# Side-chain replacements in an antibody Fv designed against a DUF721 protein

The target was the DUF721 domain-containing protein from Candidatus Curtissbacteria.

Target sequence: MFTRIGSILKTTPGGRRNSGSFLALQVRQAAKGILDKILNDYPEDFAKKVKVKTFKGGVLTVVAPQLMSAELHMRSSGLKKDINKVLGNKLVNGIRFKSS

Starting Fv: VH: QVQLVQSGAEVKKPGSSVKVSCKASGYTFTSRFINWVRQAPGQGLEWMGEINPKNGNTYYNEKFKAKATITADKSTSTAYMELSSLRSEDTAVYYCARMVNLNFDAKSYWGQGTTVTVSS VL: DIQMTQSPSSLSASVGDRVTITCRASQDVNKLLNWYQQKPGKAPKLLIYYANKLQSGVPSRFSGSGSGTDFTFTISSLQPEDIATYFCQQSGYIEPTFGGGTKVEIK

Co-folded model of the target and the binder:
Amino acid sequence: MFTRIGSILKTTPGGRRNSGSFLALQVRQAAKGILDKILNDYPEDFAKKVKVKTFKGGVLTVVAPQLMSAELHMRSSGLKKDINKVLGNKLVNGIRFKSS
Amino acid sequence: QVQLVQSGAEVKKPGSSVKVSCKASGYTFTSRFINWVRQAPGQGLEWMGEINPKNGNTYYNEKFKAKATITADKSTSTAYMELSSLRSEDTAVYYCARMVNLNFDAKSYWGQGTTVTVSS
Amino acid sequence: DIQMTQSPSSLSASVGDRVTITCRASQDVNKLLNWYQQKPGKAPKLLIYYANKLQSGVPSRFSGSGSGTDFTFTISSLQPEDIATYFCQQSGYIEPTFGGGTKVEIK
Repeated sequence: MFTRIGSILKTTPGGRRNSGSFLALQVRQAAKGILDKILNDYPEDFAKKVKVKTFKGGVLTVVAPQLMSAELHMRSSGLKKDINKVLGNKLVNGIRFKSS
Repeated sequence: QVQLVQSGAEVKKPGSSVKVSCKASGYTFTSRFINWVRQAPGQGLEWMGEINPKNGNTYYNEKFKAKATITADKSTSTAYMELSSLRSEDTAVYYCARMVNLNFDAKSYWGQGTTVTVSS
Repeated sequence: DIQMTQSPSSLSASVGDRVTITCRASQDVNKLLNWYQQKPGKAPKLLIYYANKLQSGVPSRFSGSGSGTDFTFTISSLQPEDIATYFCQQSGYIEPTFGGGTKVEIK
């Protein structure tokens, strides 16, 4: 389904410490791909202001203008489920929206 | 006014293919996704997939991923869906549509539908 | 995948009757739920979006309510031109899914 998003990065050399960092990148990449689809309904000037900032402790942080944050919040359970489906695991436990 | 105008009805033999067109007018073609939805006789609606005409990226319902190929031509503002290896179960009306996803631009536009009949 | 369970599958009512159709989502969709009318041989027409907002040009006898997983569509006074099949559709997830439809007929 999402063959052009959610690509898995290869394990970096050294392995151990990079597992957490690599996982965060995979989660953020999957999130960006799904947000790109959702945000295509917005004018490009609005959509490009939405950023996937961090993934830490099972919580994904997304930064967006205040009105867009409210709209995205209404989709937070759907967004969480879609990201976890692309990843094949329940890695995202929450999504935090911050105003830019 | 926004319009989506589809190609005419098709009668096909099993094993053949068909390419349905959806010509958009009245808006900037590249600004919105085009969705494809099927409706088998007497049945409900099934979302098949969509395309972002700006960059050609597609998303498919897994059920239809091997059956359908969705494309778009920016120069003619036309989206296409090709159905391959047709079987009698592919007999349906196929719609292209702009669908409402958010509260921001709450307008929906559907093509008139293209009936594809596959004789067994 | 989000399954939409629509009830009833068909109904018959008299002109002037109140008609109620329900739709249940298998997961929370918040208020991201649409209602369509489809007349024979025609494409679906959006009537209600965001659970309860009436699309421009749609008669006020049509209304919607609900949030989360349980939604209701109401025709307050059925008219002859309302003979159609009605569908719910969720937009709370990246793949839209539709209810099975409710065929509404006049007795």

All structures and binding effects were computed, and no design was made or measured.

## Mutant 1

Replacing H:arginine 32 with lysine strengthened the modelled interaction (H: and L: mark the Fv heavy and light chains, target residues have no prefix, and each chain is numbered sequentially). In CDR-H1, the arginine had rested against Asp41, whereas lysine hydrogen-bonded to the backbone of Asn40. Its compact amino group may have suited that carbonyl better than a broad guanidinium. This mutant became the incumbent.

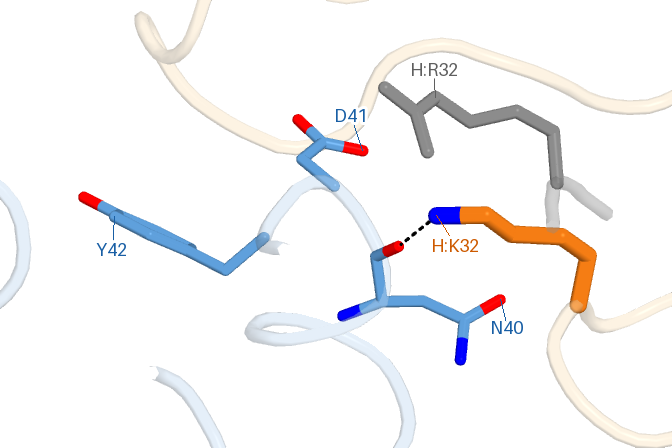
H:arginine 32 to lysine near Asn40, Asp41 and Tyr42, with the old side chain gray, the new one orange and target residues blue. Dashes in these pictures mark polar contacts in a single prediction; the text counts only contacts that most of the models share.

## Mutant 2

L:glycine 92 to aspartate, in CDR-L3, gave a large predicted loss. Aspartate kept the backbone hydrogen bond to Arg75 and added a salt bridge to it, but H:Asn101 lost its packing against Ile38 and a hydrogen bond to Asp41. Accommodating a side chain here probably disturbed the wider fit more than the charge pair could repay.

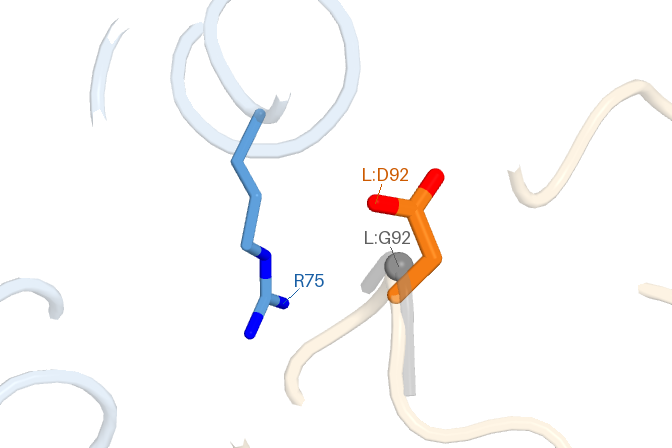
L:glycine 92 to aspartate beside Arg75.

## Mutant 3

With L:leucine 32 changed to glutamine, the design scored below the incumbent. This CDR-L1 residue exchanged packing against Arg75 for a hydrogen bond to Glu71, and H:Leu102 also came away from Arg75. Nonpolar cover for the arginine was apparently worth more here than the new polar contact.

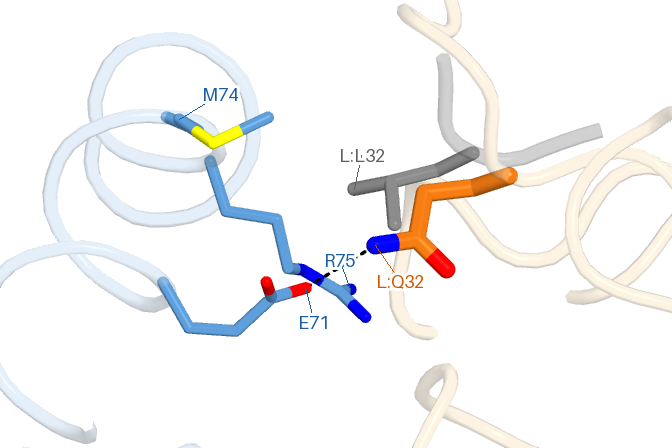
L:leucine 32 to glutamine with Glu71, Met74 and Arg75.

## Mutant 4

H:tyrosine 59 to leucine was predicted to be tolerated, with essentially no change. Neither side chain held a persistent target contact from this CDR-H2 position, which probably accounted for the indifference. The incumbent was retained.

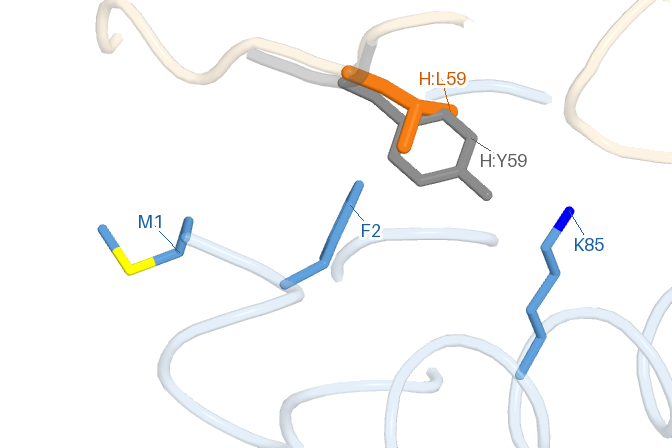
H:tyrosine 59 to leucine with Met1, Phe2 and Lys85.

## Mutant 5

The replacement of H:phenylalanine 104 with leucine weakened the modelled interaction. The CDR-H3 ring had lain against both Tyr42 and Pro43 in a target loop, while leucine reached only Tyr42. A shorter, branched side chain seemed to cover this surface less well.

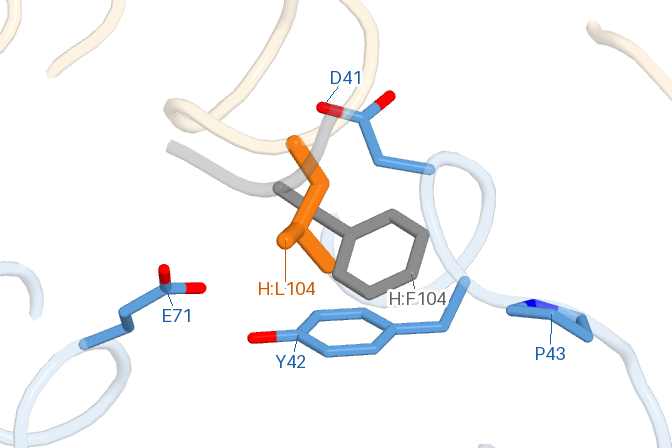
H:phenylalanine 104 to leucine with Asp41, Tyr42, Pro43 and Glu71.

## Mutant 6

H:asparagine 103 to leucine, also in CDR-H3, was predicted to be damaging. Leucine still touched Glu71 but could not reproduce the amide's hydrogen bond, and the salt bridge from H:Lys54 to Glu44 disappeared. A nonpolar group was probably a poor neighbour for the Glu71 carboxylate.

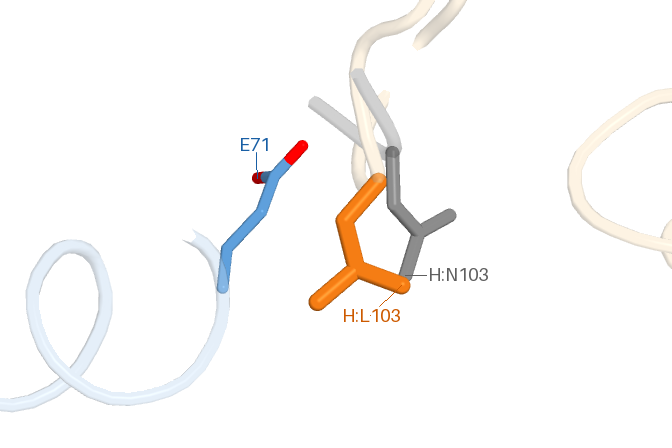
H:asparagine 103 to leucine beside Glu71.

## Mutant 7

Changing H:lysine 32 to histidine made the modelled interaction much weaker. Histidine gave up the hydrogen bond to the Asn40 backbone and only grazed Asp41. On either side, H:Ser31 lost its bond to Asn40 and H:Phe33 its contact with Asp36. The shorter, largely neutral ring may have failed to hold CDR-H1 against the target helix.

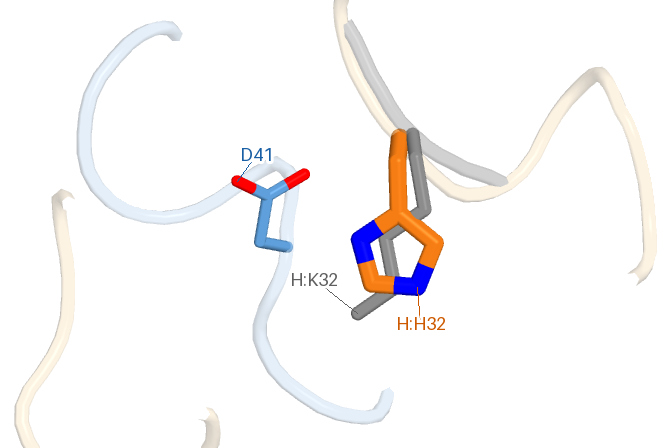
H:lysine 32 to histidine near Asp41, with the old binder superimposed on the new pose.

## Mutant 8

H:asparagine 103 to tyrosine scored far below the incumbent. The side-chain hydrogen bond and packing with Glu71 gave way to a backbone bond alone, and H:Asn101 lost contacts with Lys37 and Ile38. Although tyrosine can donate a hydrogen bond, it was probably too bulky to stand in for the small amide.

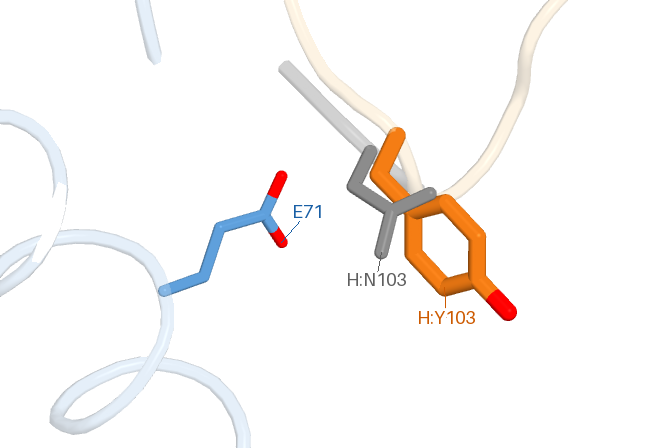
H:asparagine 103 to tyrosine beside Glu71.

## Mutant 9

L:tyrosine 93 to glutamine brought a predicted loss. The CDR-L3 ring had lain along Gly78 and Lys81. Glutamine kept Gly78 but traded Lys81 for Asp82, and several heavy-chain contacts lapsed. Glycine leaves an open patch on a helix, which a broad ring may have covered better than a flexible amide.

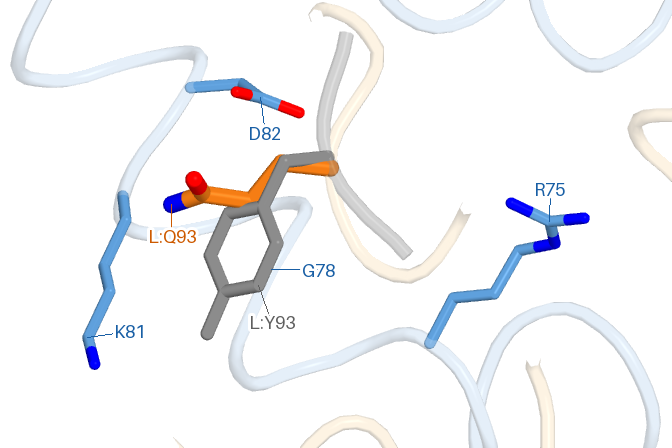
L:tyrosine 93 to glutamine with Arg75, Gly78, Lys81 and Asp82.

## Mutant 10

This mutant combined H:lysine 54 to asparagine, H:phenylalanine 104 to valine and L:isoleucine 94 to lysine, and it scored far below the incumbent. Previously, H:Lys54 in CDR-H2 had paired with Glu44, H:Phe104 had covered Tyr42 and Pro43, and L:Ile94 in CDR-L3 had nestled among Ile34, Lys37 and Asp82. The mutant could not be placed reliably on the target, so its contacts were unknown and no single replacement could be blamed.

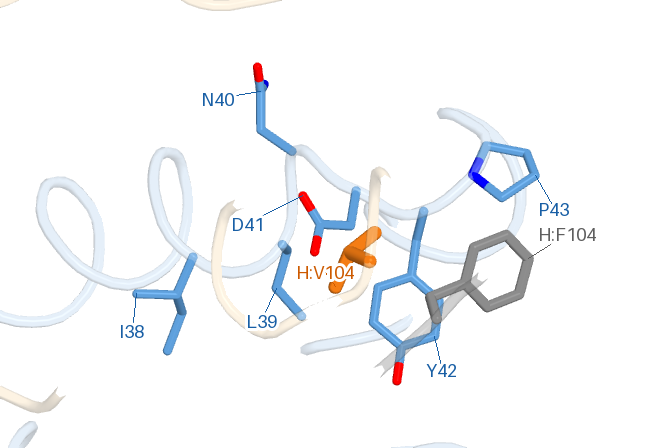
H:phenylalanine 104 to valine with target residues Ile38 through Pro43, the mutant superimposed on the earlier design's pose.

## Mutant 11

Together, H:serine 31 to asparagine, H:phenylalanine 104 to glutamine and L:tyrosine 93 to glycine were predicted to be severely damaging. In CDR-H1, H:Asn31 bonded to Glu44 where the serine backbone had bonded to Asn40. H:Gln104 retained Tyr42 but not Pro43, and L:Gly93 left Gly78 and Lys81, only brushing Asp82. Removing both aromatic surfaces was a plausible cause, although the effects were not separated.

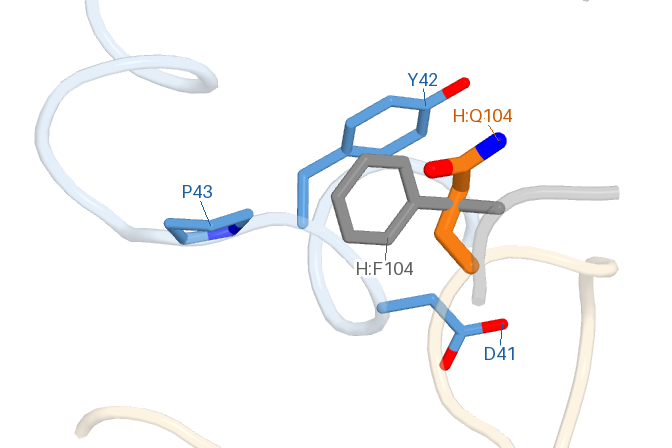
H:phenylalanine 104 to glutamine with Asp41, Tyr42 and Pro43.

## Mutant 12

H:phenylalanine 104 to arginine produced a predicted gain. Arginine relinquished Pro43 but stayed against Tyr42 and extended to Glu71, forming a salt bridge. Its long chain and flat guanidinium probably preserved some of the ring's packing while complementing an acidic surface. The new incumbent carried H:Lys32 and H:Arg104.

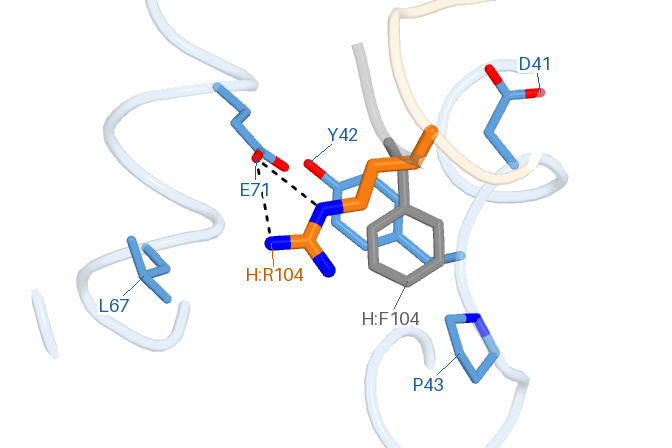
H:phenylalanine 104 to arginine with Asp41, Tyr42, Pro43, Leu67 and Glu71.

## Mutant 13

After L:glycine 92 was changed to leucine, the modelled interaction became much weaker. Leucine touched Gly78, but the backbone bond to Arg75 was lost, as was a bond from H:Asn101 to Asp41. New hydrogen bonds elsewhere did not compensate. Since aspartate had fared similarly, the loop probably depended on glycine's small size or backbone freedom.

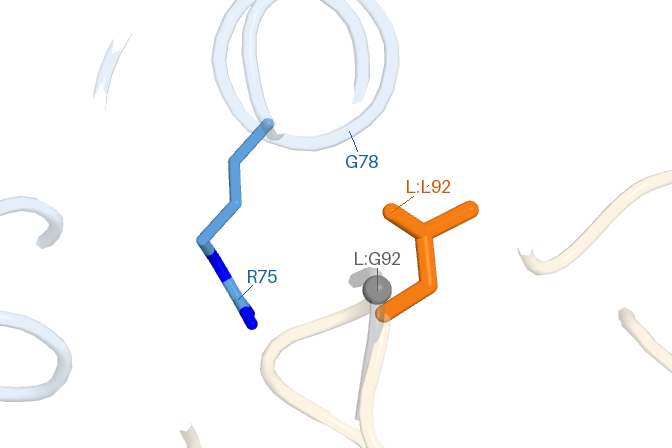
L:glycine 92 to leucine with Arg75 and Gly78.

## Mutant 14

Combining H:lysine 32 to histidine, H:glutamate 50 to tryptophan and L:tyrosine 93 to aspartate led to a large predicted loss. Histidine again lacked the bond to Asn40. In CDR-H2, tryptophan still lay against Lys37 but could not supply glutamate's salt bridge. L:Asp93 gained a backbone bond to Arg75, yet abandoned Gly78 and Lys81 and brought negative charge close to Asp82. Each change could have contributed, and histidine alone had already scored far below an earlier incumbent.

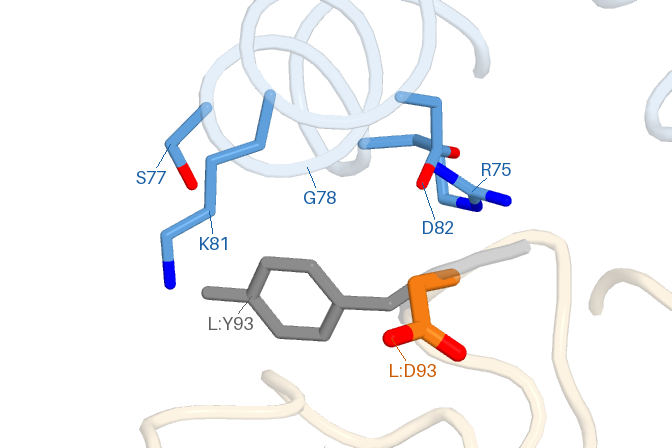
L:tyrosine 93 to aspartate with Arg75, Ser77, Gly78, Lys81 and Asp82.

## Mutant 15

The CDR-H3 replacements H:leucine 102 to serine, H:arginine 104 to tyrosine and H:aspartate 105 to asparagine were jointly predicted to be advantageous, and all were kept. Serine gave up leucine's packing against Ile38 and Arg75, but retained Tyr42 and the backbone bond to Asp41, and added a side-chain bond to Asp41. Tyrosine forfeited the Glu71 salt bridge and spread across Asp41, Tyr42 and Pro43. H:Asp105 had been marginally in touch with Asp41, whereas asparagine made no lasting contact and may have relieved charge repulsion.

Nearby, H:Asn103 gained a hydrogen bond to Tyr42 and L:Tyr50 gained one to Glu71, while H:Asn101 exchanged bonds to Lys37 and Asp41 for one to Arg75. The loop seemed to fit better around Asp41 and Tyr42, but no replacement could be credited alone.

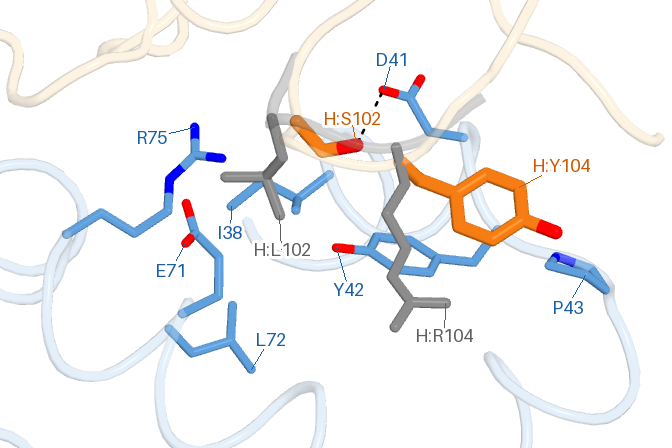
H:leucine 102 to serine and H:arginine 104 to tyrosine with Ile38, Asp41, Tyr42, Pro43, Glu71, Leu72 and Arg75.

## Final design and predicted preferences

Mutant 15 was the best design overall and scored far above the starting Fv, with a confidently predicted interface. It differed from the start at H:Lys32, H:Ser102, H:Tyr104 and H:Asn105.

Final Fv: VH: QVQLVQSGAEVKKPGSSVKVSCKASGYTFTSKFINWVRQAPGQGLEWMGEINPKNGNTYYNEKFKAKATITADKSTSTAYMELSSLRSEDTAVYYCARMVNSNYNAKSYWGQGTTVTVSS VL: DIQMTQSPSSLSASVGDRVTITCRASQDVNKLLNWYQQKPGKAPKLLIYYANKLQSGVPSRFSGSGSGTDFTFTISSLQPEDIATYFCQQSGYIEPTFGGGTKVEIK

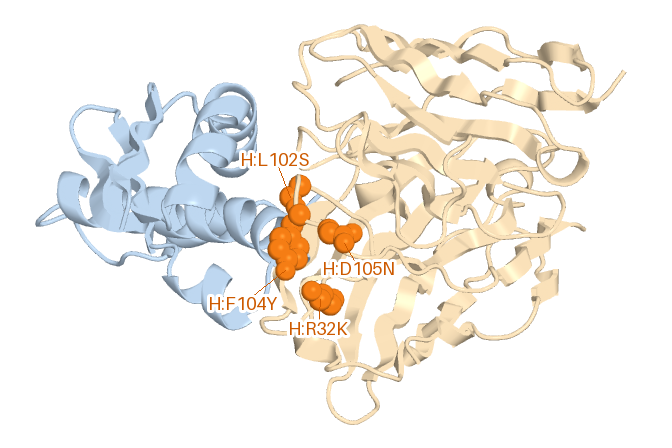
The final complex, with the target pale blue, the binder pale orange and side chains that differ from the start as orange spheres.

The predictions favored a heavy chain fitted closely to Asn40 through Pro43 and to Glu71. They preferred lysine at H:32 to reach the Asn40 backbone, the small amide of asparagine at H:103, and an aromatic ring or arginine at H:104 against Tyr42. Tyrosine at H:104, serine at H:102 and a neutral amide at H:105 were supported only as a set.

In the light chain, they favored leucine at L:32 against Arg75, glycine at L:92, and tyrosine at L:93 over Gly78 and Lys81. The final model also retained L:Ile94 against Ile34 and Asp82, with salt bridges from H:Glu50 to Lys37, H:Lys54 to Glu44, and L:Asp1 and L:Glu95 to Lys85, although none of these positions was varied alone.

The models disfavored histidine at H:32, larger residues at H:103, leucine at H:104, a side chain at L:92, and glutamine in place of the light-chain packing residues. A new hydrogen bond or salt bridge did not ensure a predicted gain when the surrounding fit was disturbed.